# Design review: a minibinder against a carboxymuconolactone decarboxylase-like protein

The target is a carboxymuconolactone decarboxylase-like domain-containing protein from the Terrabacteria group.

Target sequence: MTDRTPADAIRDRYRTTLGTVPQGVEDRLQLAGHLGRLPTEEALAALRHIVLTDNPLGPRIQQLVHFGQLLALNHPTPARIHARGALHTGATFTDLIGVTETALITAGVPAYALGTEIVAELVAAERT

Starting binder sequence: GLSPDDRAFYELFVFAPDDEAMYVLEGLQAAYERGKRLLREKGDKMSPEEREKLKRALRFSRVEIRAAEKEEARARQ

Modelled complex:
Amino acid sequence: MTDRTPADAIRDRYRTTLGTVPQGVEDRLQLAGHLGRLPTEEALAALRHIVLTDNPLGPRIQQLVHFGQLLALNHPTPARIHARGALHTGATFTDLIGVTETALITAGVPAYALGTEIVAELVAAERT
Amino acid sequence: GLSPDDRAFYELFVFAPDDEAMYVLEGLQAAYERGKRLLREKGDKMSPEEREKLKRALRFSRVEIRAAEKEEARARQ
């Protein structure tokens, strides 16, 4: 008797950490189940855990790299989240500016403007 | 200390190692509300350092939520 699927394990993780399964995640899991692609979802969850919590760079540098990549890809909400993660793992606001300046070279003014906006927001929130 | 579930949430919310659910407004709001509840109901089971990191994360999370709300409002226009 099979009691659980890989999708159920993934749902349980969200329920345990967030108290809910966000609709976007539920929709993706339903599609994967329908099309026989749940092994991809299971592998993704395991891979993310290893890469993001056991990264050889350590948490500070991993988060700074993550922040810069998201700036270059123009993903503002994820970039804000990983800027926070960087600060909580030992990065400084100056570190975030260095990453932002590096993103200017690789991805231009839109990435730079986003990064400076984010850092300014966090500096302001820190002071309040 | 914190229960295993509360510890898992604290680590996710404070250190943001990565949870793509928080990349969207619904997930940000759920995490923020749980973070407020954790502080209110279990703050006395946390070290002073842990409590301050949680408070700091809550301040930053408000900024993230406000920005995501603006982005969704623009998309609906």

Every structure and binding effect described here is computed, and none is measured.

## 1. F60D

The swap F60D, in binder helix 3, ranks far worse than the starting design, which remains the incumbent. Binder Phe60 lies against target Arg84, Leu87, His88, Leu122 and Ala125, whereas the aspartate variant has no reliable modelled pose. A short, charged side chain probably cannot replace a ring on this largely nonpolar patch.

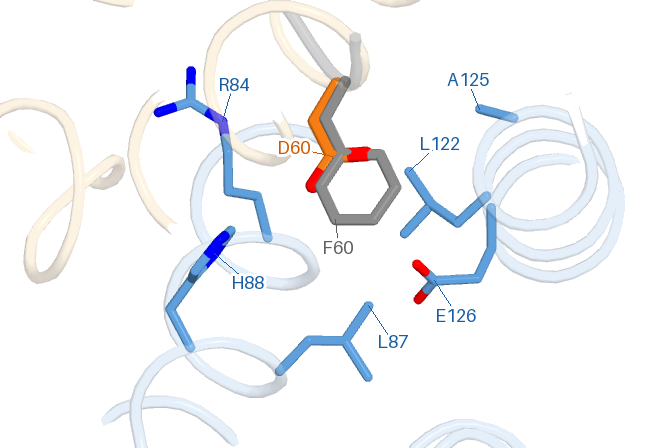
F60D laid onto the earlier pose, with the old side chain gray, the new one orange and target residues, including Leu87, His88 and Leu122, blue. Only one of the repeated predictions is pictured each time, with dashes for its possible hydrogen bonds; some don't hold up in repeat predictions, and the text doesn't count them.

## 2. A68H

A68H, further along helix 3, is predicted to be neutral. Binder Ala68 only grazes target Thr77, while histidine packs against it and adds a hydrogen bond. However, binder Ala16 loses its backbone hydrogen bond to target Gln63, and binder Asp18 its salt bridge to target Arg48. Gains and losses may cancel, and the swap is not kept.

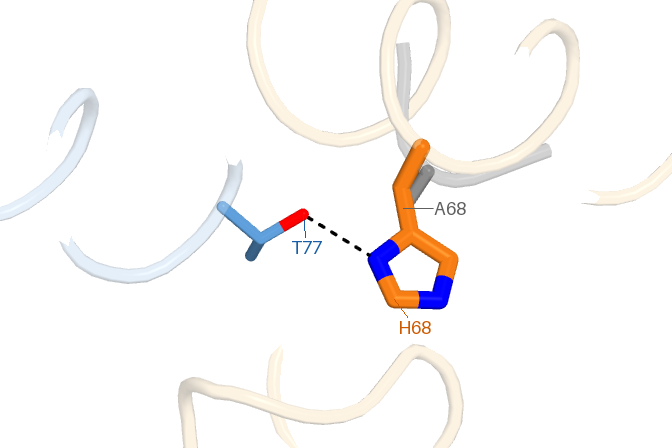
A68H beside target Thr77.

## 3. M22I and R56K

With M22I in the binder's loop and R56K in helix 3, predicted affinity is lower. Binder Ile22 sits more fully on target Ile81 than methionine does. Binder Lys56 keeps the salt bridge to target Glu126 but gives up arginine's packing on target His88.

Elsewhere, binder Pro17 gains contact with Ile81, while binder Ala16, Asp18 and Arg59 lose polar links to target Gln63, Arg48 and Glu126, respectively. The losses seem to dominate, though neither swap can be blamed alone.

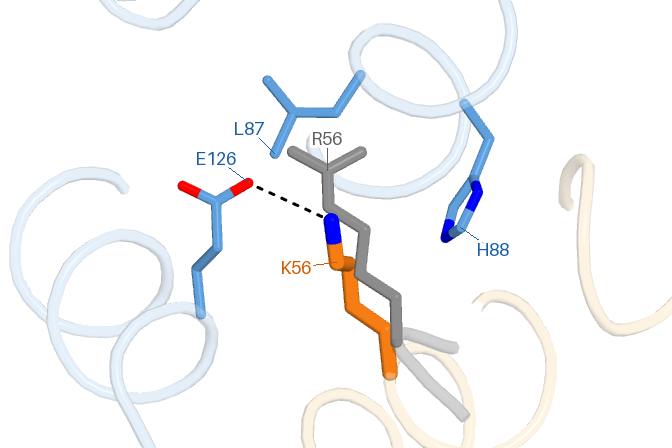
R56K with target Leu87, His88 and Glu126.

## 4. D5E

D5E, in helix 1, ranks about level with the incumbent and is not adopted. Both acids rest on target Thr16, so the extra methylene appears to add little.

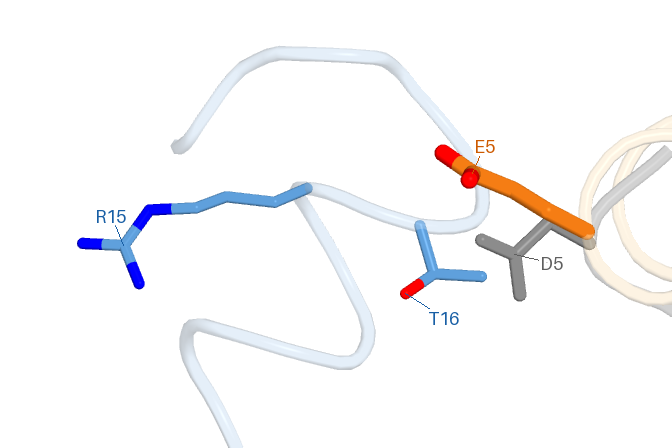
D5E near target Arg15 and Thr16.

## 5. F60P

The F60P variant is far inferior by the score, and its placement on the target is uncertain. Proline removes the ring that covers the patch around target Leu87 and Leu122. Lacking a backbone NH, it may also distort binder helix 3.

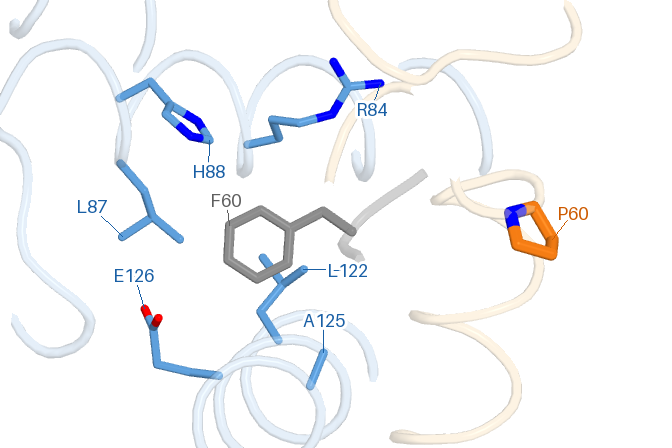
F60P laid onto the earlier pose, among target Arg84, Leu87, His88, Leu122, Ala125 and Glu126.

## 6. E64D

Shortening a helix 3 acid with E64D is predicted to be deleterious. Binder Glu64 packs against target Ile81 and forms a salt bridge with target Arg84, while the variant yields no dependable complex. The charge is unchanged, which suggests that glutamate's reach matters.

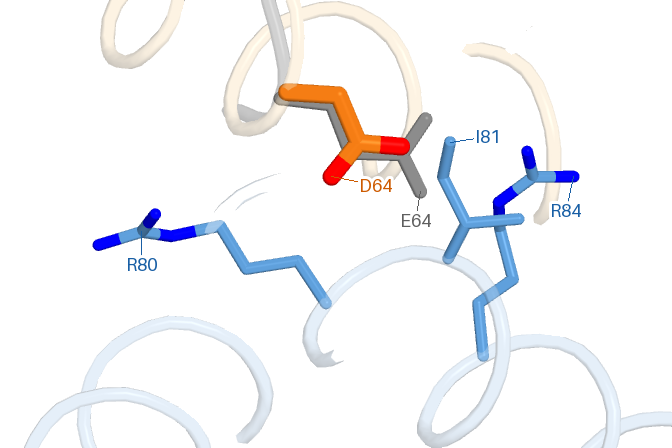
E64D with target Arg80, Ile81 and Arg84.

## 7. V63R

V63R, also in helix 3, ranks worse. Binder Val63 touches target Glu121, an acid that arginine could in principle pair with, but no trustworthy pose emerges. The long side chain may fit poorly where a compact one sits.

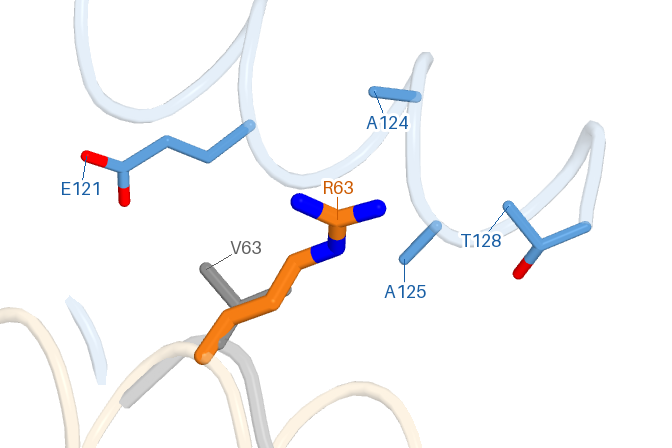
V63R near target Glu121, Ala124, Ala125 and Thr128.

## 8. F60Y and E64Y

Predicted affinity is far lower when F60Y and E64Y come together, and the binding mode is unresolved. One swap adds a hydroxyl to the ring facing target Leu87 and Leu122, and the other removes the acid paired with target Arg84. Either could be costly, and this variant does not separate them.

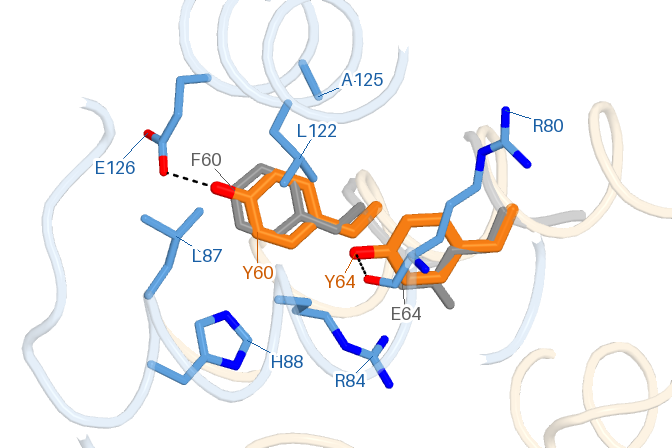
F60Y and E64Y with target residues including Arg80, Arg84, Leu87, His88 and Leu122.

## 9. V14T and P17M

Pairing V14T in helix 1 with P17M in the loop gives a design that is inferior by the score. In the incumbent, binder Val14 meets target His88 through packing and a backbone hydrogen bond, and binder Pro17 merely brushes the region around target Leu52. The variant cannot be placed with confidence, so added polarity and lost loop stiffness remain only possible causes.

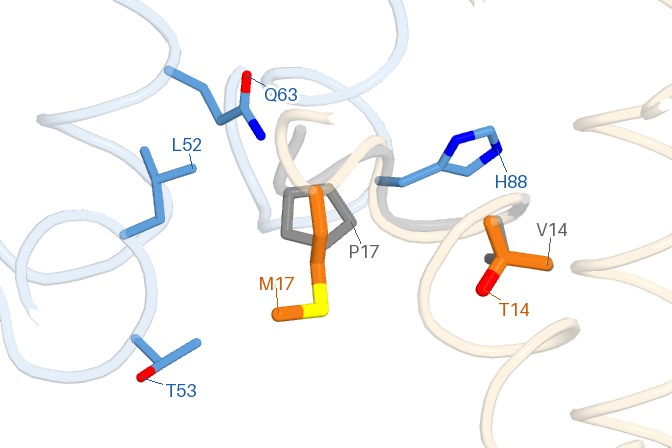
V14T and P17M with target Leu52, Thr53, Gln63 and His88.

## 10. F13L and E20D

F13L in helix 1 and E20D in the loop leave predicted affinity about unchanged, and neither is kept. Binder Leu13 preserves the backbone hydrogen bond to target Arg84, which evidently needs no ring. Binder Asp20 retains the salt bridge to target Arg28, adds a hydrogen bond to target Tyr14 and leans on target Arg48. The extra contacts bring the pair no net advantage.

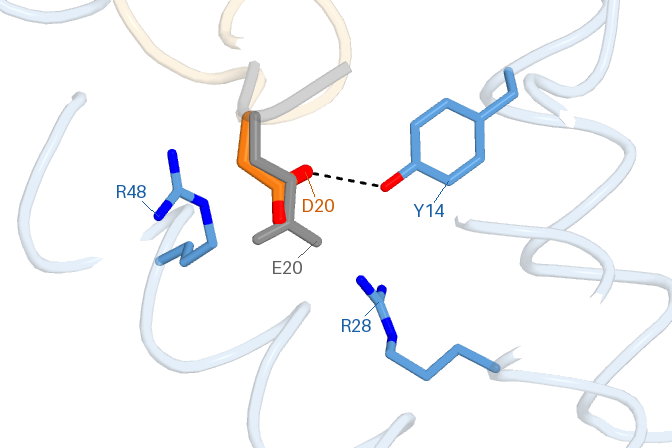
E20D with target Tyr14, Arg28 and Arg48.

## 11. L28A and R56V

Together, L28A in helix 2 and R56V in helix 3 rank worse. Binder Leu28 normally contacts target Ile81, and binder Arg56 engages target His88 and Glu126. The smaller side chains probably lose packing, and valine cannot form a salt bridge, but there is no reliable pose to confirm either cause.

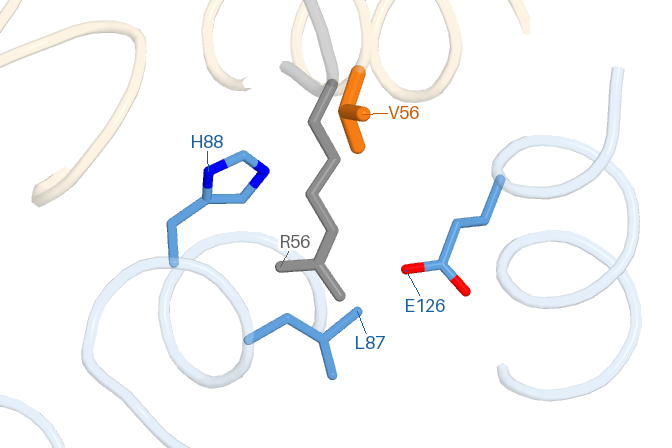
R56V with target Leu87, His88 and Glu126.

## 12. F13E

F13E, in helix 1, is predicted to be beneficial, and this variant becomes the incumbent. Where binder Phe13 makes a backbone hydrogen bond to target Arg84, glutamate forms a salt bridge with target Arg13 and rests on target Thr17.

Binder Tyr10 takes over from binder Val14 at target His88, binder Asp19 gains a hydrogen bond to target Tyr14, and binder Ala16 loses its bond to target Gln63. The benefit may come from the new charge pair or from this wider rearrangement.

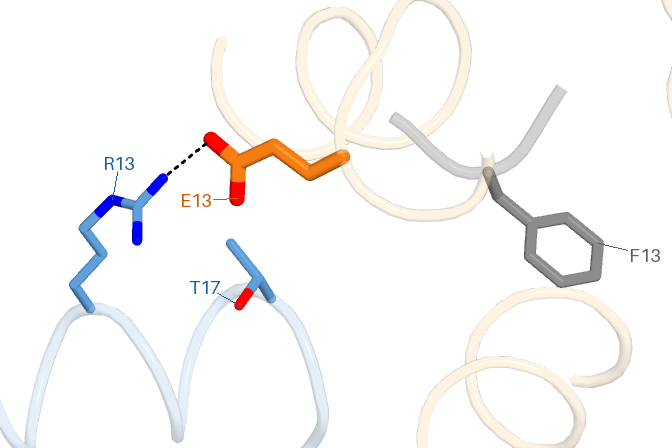
F13E with target Arg13 and Thr17, the old binder laid onto the new pose.

## 13. L12F and D19P

Adding L12F in helix 1 and D19P in the loop ranks better, and both are carried forward with F13E. Binder Phe12 contacts target Thr53, as leucine does. Binder Pro19 has no persistent target contact, giving up aspartate's hydrogen bond to target Tyr14 and salt bridge to target Arg48.

Neighbouring binder Asp18 loses a backbone hydrogen bond to Arg48 but now bonds to Tyr14 and pairs with target Arg28, while binder Pro17 settles on target Leu52. Proline may organize the loop, although the two swaps are not tested separately.

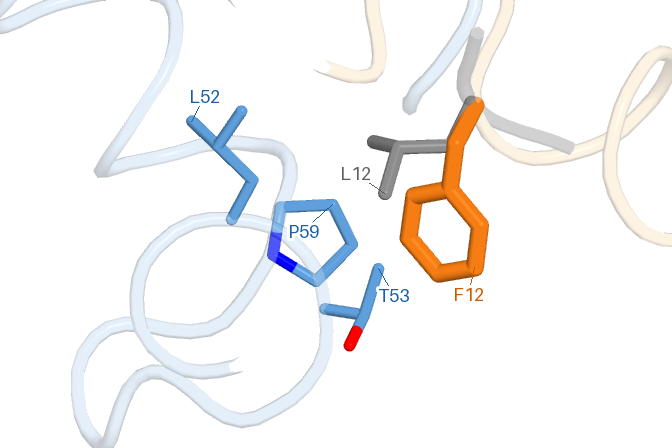
L12F near target Leu52, Thr53 and Pro59.

## 14. P17Y and E26T

The combination of P17Y in the loop and E26T in helix 2 is predicted to be strongly deleterious. Binder Tyr17 scarcely reaches target Leu52, where proline packs. Binder Thr26 loses glutamate's contact with target Pro22 and its hydrogen bond to the backbone of target Gln23. Binder Glu20 also leaves target Gly24 and Val25.

Binder Glu13 gains packing on target Thr17, and binder Arg59 a salt bridge to target Glu126, apparently too little to compensate. Both swaps are dropped.

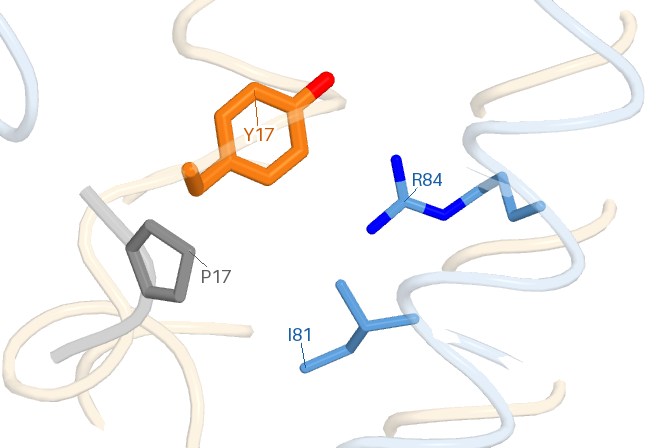
P17Y with target Ile81 and Arg84, the old binder laid onto the new pose.

## 15. Y23F

The loop swap Y23F ranks far worse than the incumbent. Binder Tyr23 nestles against target Pro78, Ile81 and His82 and hydrogen-bonds to His82, whereas the variant has no convincing pose. Only the hydroxyl is removed, so that bond is probably an important anchor.

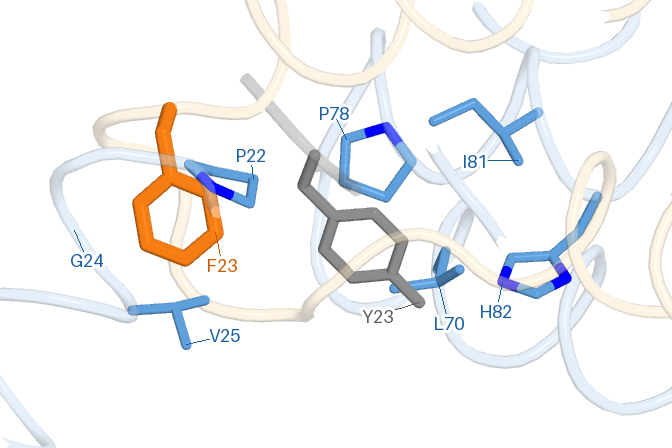
Y23F laid onto the earlier pose, with target residues including Pro78, Ile81 and His82.

## 16. E13F

E13F, which restores the original helix 1 residue, is superior by the score and is kept. In the incumbent, binder Glu13 now pairs with target Arg84, and phenylalanine replaces that salt bridge with a backbone hydrogen bond.

The pose shifts: binder Phe12 packs against target Thr17 and Leu18, binder Val14 replaces binder Tyr10 at target His88, and binder Asp5 leaves target Thr16. Since the opposite swap ranks better before L12F and D19P are present, the preference here appears to depend on those neighbours.

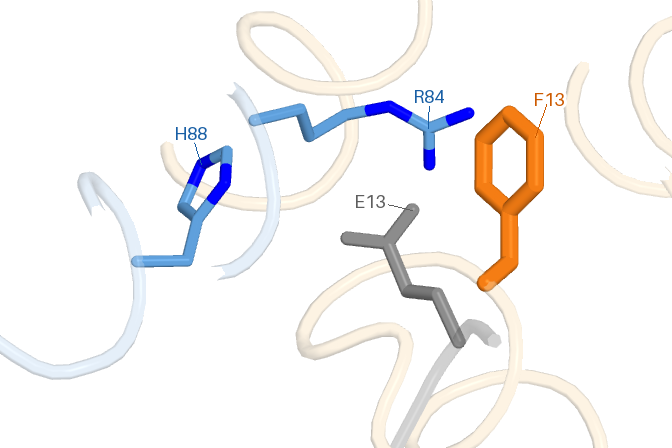
E13F with target Arg84 and His88.

## The resulting design

The best design overall is variant 16, which ranks far better than the start and has a confidently predicted interface. Its only net swaps are L12F and D19P. In this pose, binder Pro19 packs against target Ile81 and His82.

Final sequence: GLSPDDRAFYEFFVFAPDPEAMYVLEGLQAAYERGKRLLREKGDKMSPEEREKLKRALRFSRVEIRAAEKEEARARQ

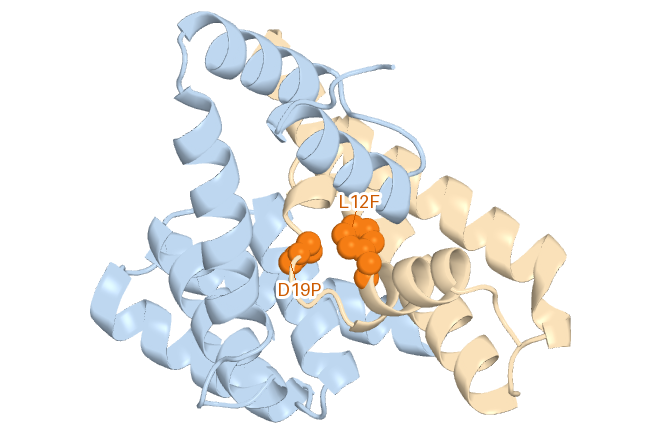
The final complex, with the target pale blue, the binder pale orange and the side chains changed by L12F and D19P as orange spheres.

## What this target wants from a binder

In binder helix 3, the predictions favor phenylalanine at 60 for the patch around target Leu87 and Leu122, an acid of glutamate's length at 64 for target Arg84, and compact valine over arginine at 63. In the loop, they favor tyrosine at 23, with its hydroxyl available to target His82. Binder Phe12 and Pro19 are favored as a pair, and alongside them phenylalanine outranks glutamate at 13.

Binder Val14, Pro17, Glu26, Leu28 and Arg56 seem worth keeping, though that evidence comes only from double swaps. The predictions argue most strongly against aspartate or proline at 60, loss of the hydroxyl at 23, and the pairs F60Y with E64Y and P17Y with E26T. Extra contacts at binder positions 20 and 68 bring no predicted gain in the variants tried.